Biochemist: The target is the ribonuclease VapC from Nocardia: MDRAVGGSGVTVFLDTNVLVRHLTQDPPEMGKRATAFLAEAEELYLPDLILAETVYVLQSVYRVERPQVAALARVIIGSRNIISDDPALLIRTIDVYEHHRLSFADAYLVALAEADPGSSIASFDRGIDRVKSISRVEPVGFGSAD

The starting minibinder, 63 residues long, is: MTLEQKKNLLKILIAARDTYQEQYKKNGNIDPEYFYAVNSDLTDQIDELEEEIEEDEEEERRQ

The two are predicted to dock like this:
Amino acid sequence: MDRAVGGSGVTVFLDTNVLVRHLTQDPPEMGKRATAFLAEAEELYLPDLILAETVYVLQSVYRVERPQVAALARVIIGSRNIISDDPALLIRTIDVYEHHRLSFADAYLVALAEADPGSSIASFDRGIDRVKSISRVEPVGFGSAD
Amino acid sequence: MTLEQKKNLLKILIAARDTYQEQYKKNGNIDPEYFYAVNSDLTDQIDELEEEIEEDEEEERRQ
Repeated sequence: MDRAVGGSGVTVFLDTNVLVRHLTQDPPEMGKRATAFLAEAEELYLPDLILAETVYVLQSVYRVERPQVAALARVIIGSRNIISDDPALLIRTIDVYEHHRLSFADAYLVALAEADPGSSIASFDRGIDRVKSISRVEPVGFGSAD
Repeated sequence: MTLEQKKNLLKILIAARDTYQEQYKKNGNIDPEYFYAVNSDLTDQIDELEEEIEEDEEEERRQ
């Protein structure tokens, strides 16, 4: 019995390779099969972690440059039959990733913190400081040394 | 990137845009404002890459 669409009651979970084959068409035969599957499936669930891994593979394995990775991710997020927990969060994540040149993971943390007023991000990555809408706290040892 | 890598990337971007456009036409279940923004961004990236490829090919011809 399928659950009503009042929540995240999807029946199929996407994995990274299906998305990568679809987006890259590499190898072409698997790409064609992945594209047909994505076009015909009714509801596919996209875990945030799978989008993160897809971004990593495009960037690190396929050498896709940051603006193009962002554009490809936006296609996935906006597909009607692909359901994510919070599409607005992912859209903001991709905006931060592209424009502030952060890793997907750091951009995701930024987007989460922005949605939670008064929050901060504990990180050693000074790159997060490029985003002025949020606060970073650097973990320090005793007495605020170093 | 090498010229061959740029050409392979171009194929990826065009395929993704073509698929996205077909999905939009088939169902109309993507918000039009969102579709046009994403499609425009993909098109800009494709155009930029095509210019880079043309410049690289022209440079090869000058040798």

Where do they meet?

Structural biologist: Two binder helices and their connecting loop cover a largely helical site. The target offers nonpolar A71, L72 and V75, polar residues such as H22, E40, Q68 and R74, and a loop from I77 to I82. All structures and binding outcomes here are computed predictions, not measurements.

Biochemist: What does L9->W do in the binder's first helix?

Structural biologist: Computed binding goes down. Leucine rests against target V64, and with tryptophan the binder has no reliable placement. The ring may be too bulky.

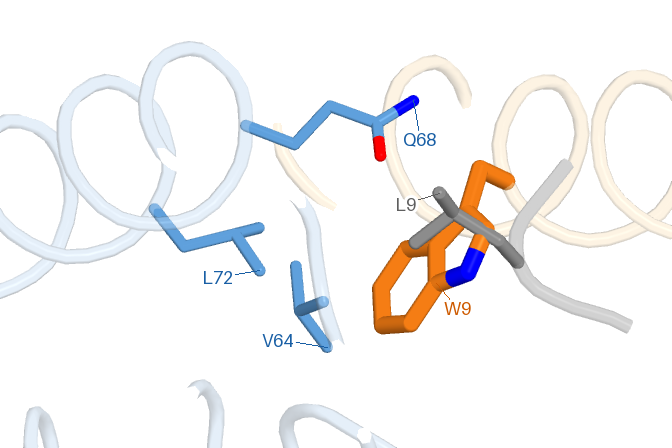
L9->W near target V64, Q68 and L72, with the old side chain gray, the new one orange and target residues blue. Dashes in these pictures mark polar contacts in a single prediction; the text follows the consensus of the predictions, so the two can differ.

Biochemist: And Q45->Y, in the second helix?

Structural biologist: The predicted effect is negative. Glutamine lies against target P67 and Q68 and hydrogen-bonds to the latter. Tyrosine leaves the complex uncertain, perhaps because its rigid ring fits poorly there.

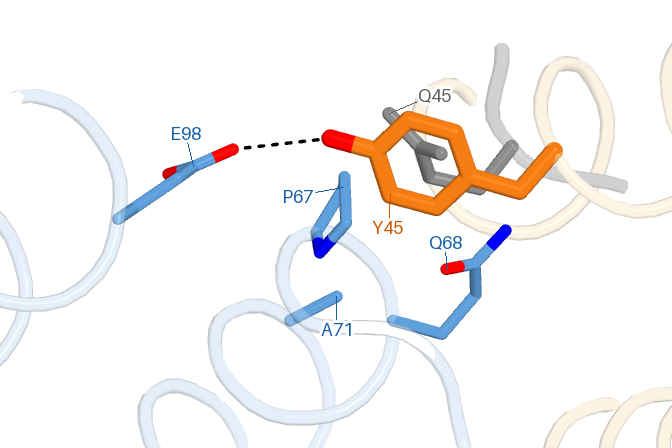
Q45->Y beside target P67, Q68 and A71.

Biochemist: What about Y20->F with L42->R, one in each helix?

Structural biologist: That brings a large predicted loss. Binder Y20 and L42 meet target V75 and A71, respectively, and the new contacts are unresolved. Placing a charge on that nonpolar patch could be costly, but so could losing the tyrosine hydroxyl.

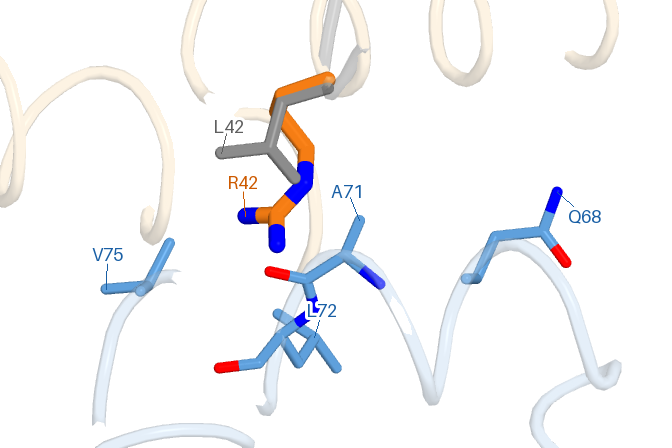
L42->R laid onto the earlier pose, near target A71, L72 and V75.

Biochemist: Suppose M1->Y, at the binder's tip, accompanies Q45->W.

Structural biologist: Computed binding drops sharply. Binder M1 originally touches target E65, while Q45 hydrogen-bonds to target Q68. With two aromatic replacements no dependable arrangement emerges, and neither can be blamed alone.

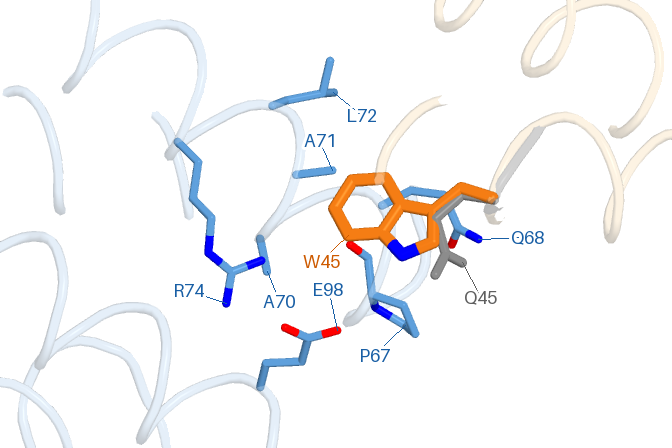
Q45->W overlaid on the earlier pose, near target P67, Q68 and A71.

Biochemist: How does L13->S fare in the first helix?

Structural biologist: Its predicted effect is strongly negative. Leucine leans on target Q68, whereas the serine design cannot be placed with confidence. A small polar group probably leaves that surface poorly covered.

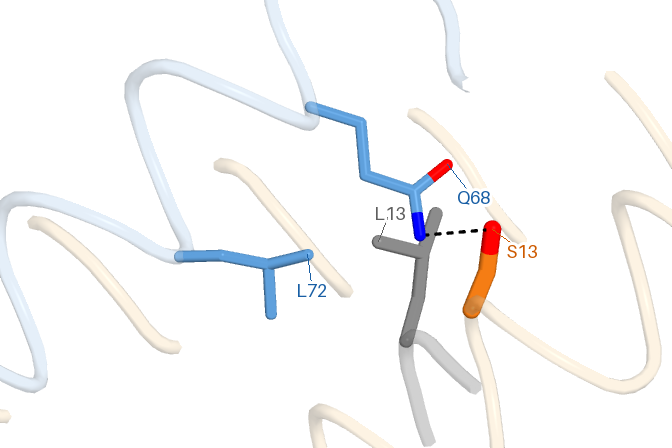
L13->S beside target Q68 and L72.

Biochemist: Back at binder position 9, what about L9->Y?

Structural biologist: There is a large predicted loss. Leucine's contact with target V64 gives way to an uncertain complex. As with tryptophan, crowding is a plausible cause.

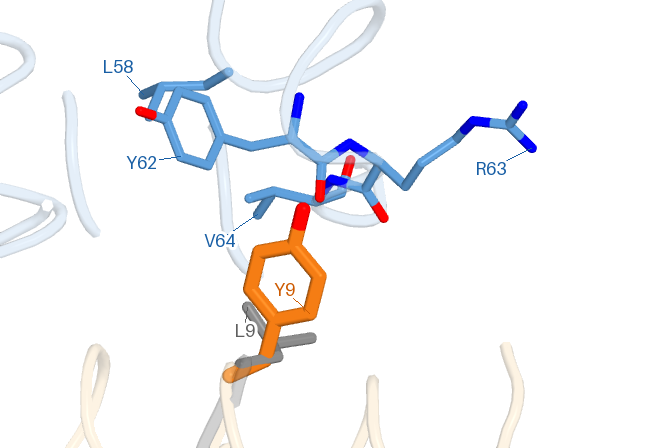
L9->Y laid onto the earlier pose, near target Y62, R63 and V64.

Biochemist: And Q45->L in the second helix?

Structural biologist: Computed binding goes up greatly, making this the best design so far. Leucine keeps the contacts with target P67 and Q68 while giving up the hydrogen bond. A modest aliphatic group probably suits the proline ring and neighboring carbons better than an amide or aromatic ring does.

Elsewhere, the backbones of binder G28 and N29 gain hydrogen bonds to target R80. Binder N29 shifts its packing from target R80 to N81, and binder V38 loses contact with target R74.

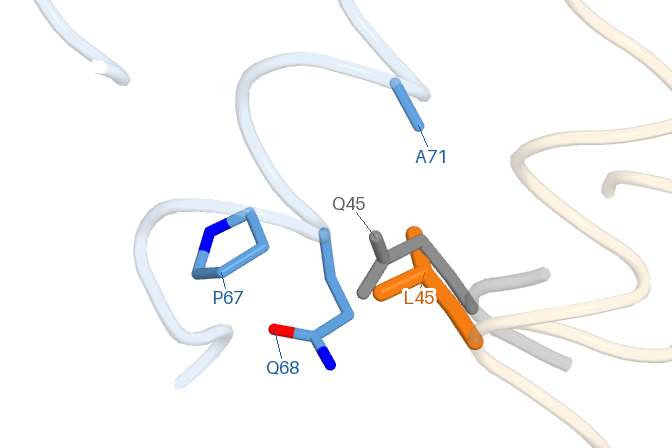
Q45->L beside target P67, Q68 and A71.

Biochemist: With L45 carried forward, what does L9->R do?

Structural biologist: Against that design, computed binding falls steeply. Leucine still adjoins target V64, but arginine yields no trustworthy pose. Its length may be awkward, as may its charge near target R63.

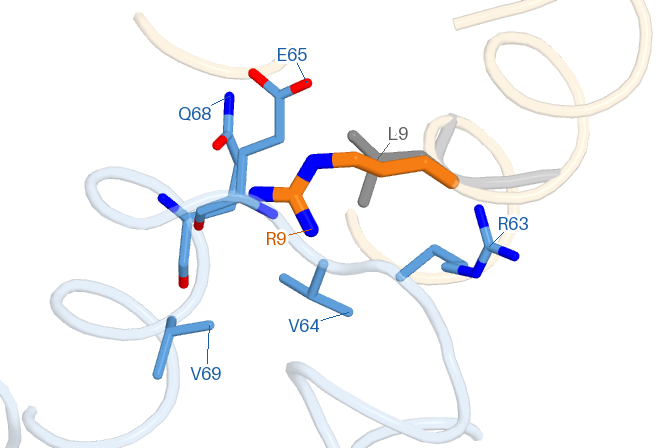
L9->R overlaid on the earlier pose, near target R63, V64 and E65.

Biochemist: What about L13->Y together with N27->F in the binder's loop?

Structural biologist: The pair gives a large predicted loss. Beforehand, binder L13 contacts target Q68 and binder N27 just grazes target A39. Afterward the interface is undefined, and either ring could be responsible.

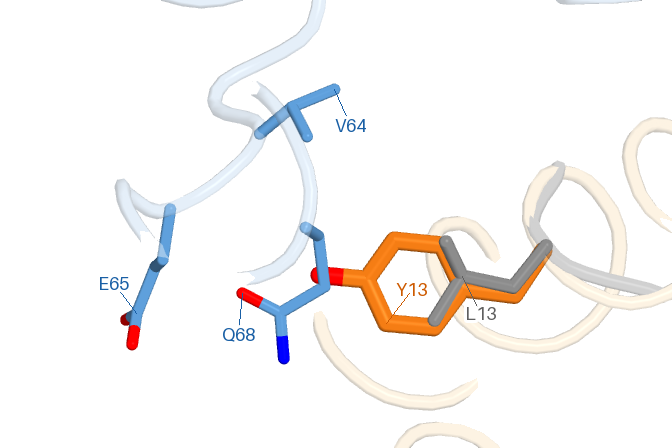
L13->Y laid onto the earlier pose, near target V64, E65 and Q68.

Biochemist: How about Y34->L in the second helix?

Structural biologist: The predicted effect is strongly negative. Tyrosine lies against target R74 and G78 and hydrogen-bonds to the R74 backbone. Leucine has neither the reach nor the hydroxyl, which may explain why its design finds no convincing placement.

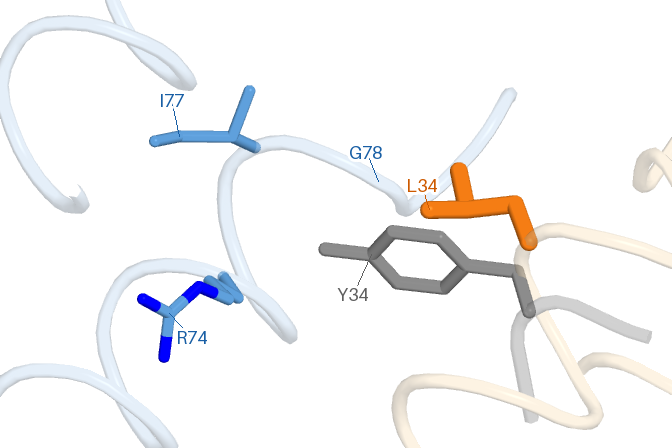
Y34->L beside target R74, I77 and G78.

Biochemist: And the same substitution in the first helix, Y20->L?

Structural biologist: Computed binding goes far down. Tyrosine covers target V75, and leucine's contacts cannot be assigned. Being nonpolar seems insufficient here; the ring or its hydroxyl may matter.

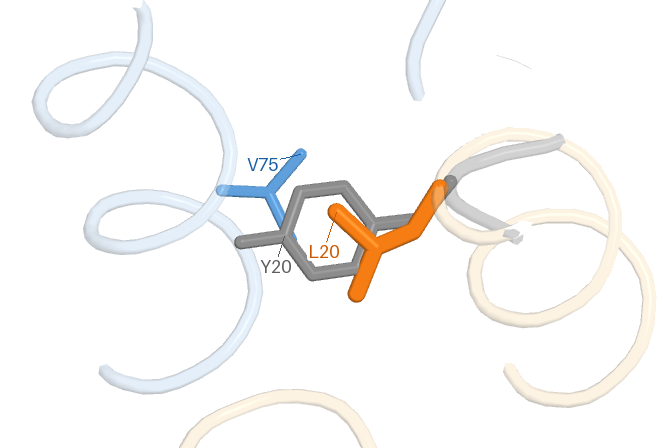
Y20->L overlaid on the earlier pose, beside target V75.

Biochemist: What does I12->M do in that helix?

Structural biologist: It causes a large predicted loss. Isoleucine nestles against target T24 and Y62, while methionine leaves the pose in doubt. A flexible chain may fill that space less well than a branched one.

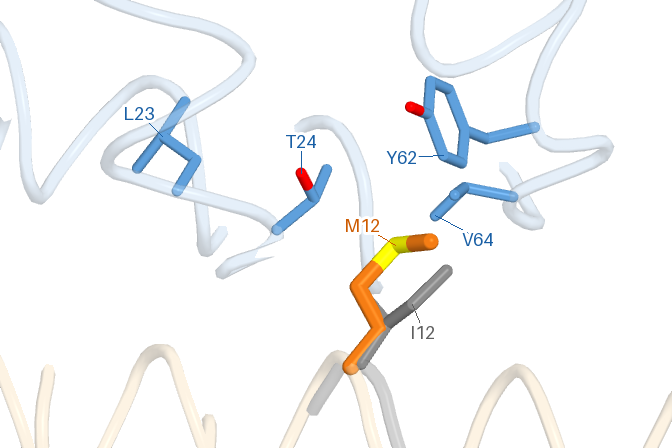
I12->M among target L23, T24, Y62 and V64.

Biochemist: Suppose L13->T comes with A16->M, a helical turn away.

Structural biologist: Computed binding drops heavily. Binder L13 meets target Q68, and binder A16 only brushes target L23 and L72. The new arrangement is unclear, so lost coverage at 13 and added bulk at 16 both remain candidates.

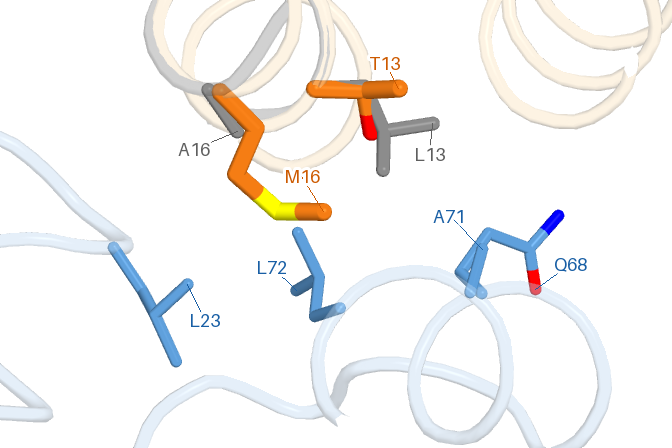
L13->T and A16->M laid onto the earlier pose, near target L23, Q68 and L72.

Biochemist: What happens with D41->S in the second helix?

Structural biologist: A large predicted loss follows. Aspartate forms a salt bridge with target R74, whereas serine merely skims target A71. The bridge apparently outweighs any repulsion between aspartate and nearby target E98.

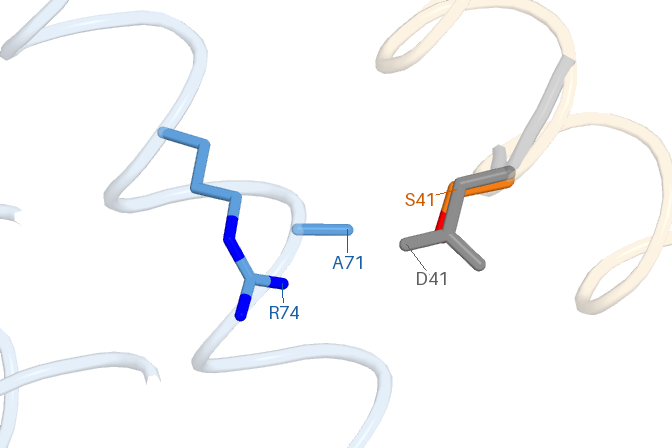
D41->S beside target A71 and R74.

Biochemist: And A16->I alone, in the first helix?

Structural biologist: Its predicted effect is strongly negative. Alanine scarcely reaches target L23 and L72, yet isoleucine leaves the binder without a credible pose. Light contact need not mean there is room for a bigger side chain.

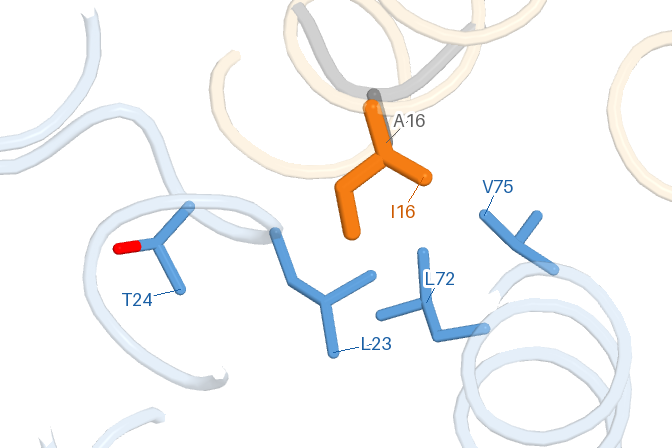
A16->I overlaid on the earlier pose, near target L23, L72 and V75.

Biochemist: What about Q5->M with Q23->R, toward opposite ends of that helix?

Structural biologist: Computed binding goes up, and this becomes the best design so far. Binder Q5 hardly reaches target R63, but methionine settles against it. Binder Q23 touches target T35; arginine keeps that contact, adds target H22 and A39, and hydrogen-bonds to H22 and the target's V75 backbone. Its length and multiple hydrogen-bond donors plausibly allow this span, though neither substitution can take sole credit.

Nearby, binder K26 forms a salt bridge with target E40, binder N27 hydrogen-bonds to the target's A39 backbone, and binder I30 meets target S79.

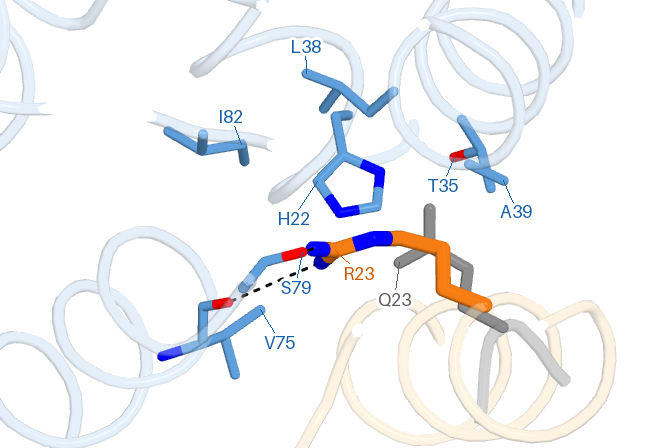
Q23->R among target H22, T35, A39 and V75.

Biochemist: Keeping M5, R23 and L45, what does L9->A do?

Structural biologist: It gives a predicted gain and is kept. Alanine gives up leucine's contact with target V64 and only grazes target Q68, but binder L13 now reaches target L72. Binder D41 is no longer close to the like-charged target E98, while binder Y34 loses its packing against target R74. A small residue may let the helix seat better, consistent with the losses for tryptophan, tyrosine and arginine.

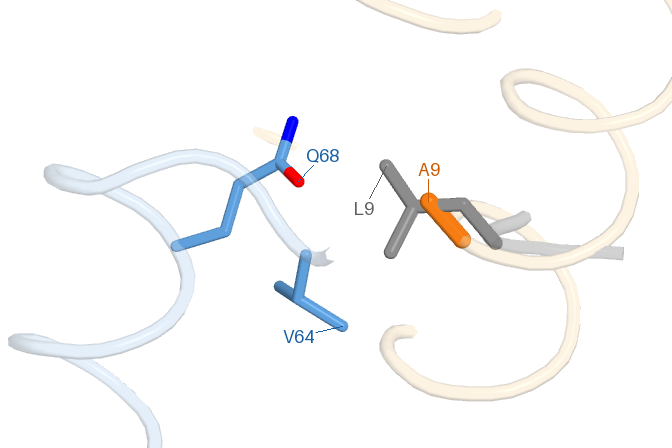
L9->A beside target V64 and Q68.

Biochemist: Which design comes out best overall?

Structural biologist: The one with Q5->M, L9->A, Q23->R and Q45->L, which has a confidently modelled interface and a large predicted gain over the start: MTLEMKKNALKILIAARDTYQERYKKNGNIDPEYFYAVNSDLTDLIDELEEEIEEDEEEERRQ

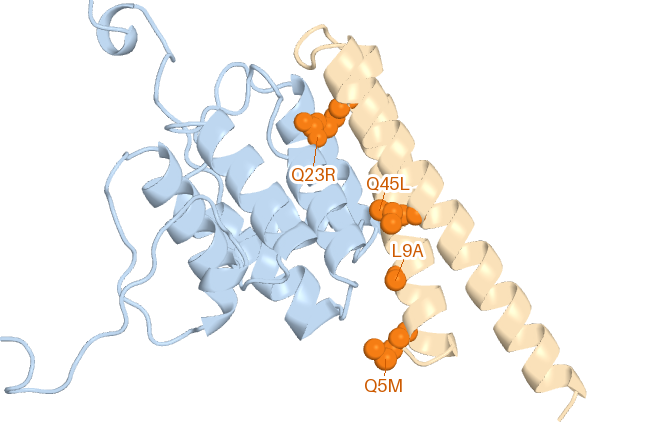
The final complex, with the target pale blue, the binder pale orange and side chains that differ from the start as orange spheres.

Biochemist: So what does this target want from a binder?

Structural biologist: The predictions favor branched aliphatic side chains at three binder positions: L45 against target P67 and Q68, L13 against target Q68 and L72, and I12 against target T24 and Y62. They favor binder Y20 over target V75, binder Y34 hydrogen-bonding to the target backbone at R74 and I77, and an acidic binder D41 paired with target R74. Binder M5 and R23 are favored as a pair, reaching target R63 and H22, respectively.

Binder positions 9 and 16 do best as alanine. The predictions argue against adding bulk there, putting an aromatic ring at 45 or serine at 13, exchanging either interface tyrosine for leucine, or removing the charge at 41.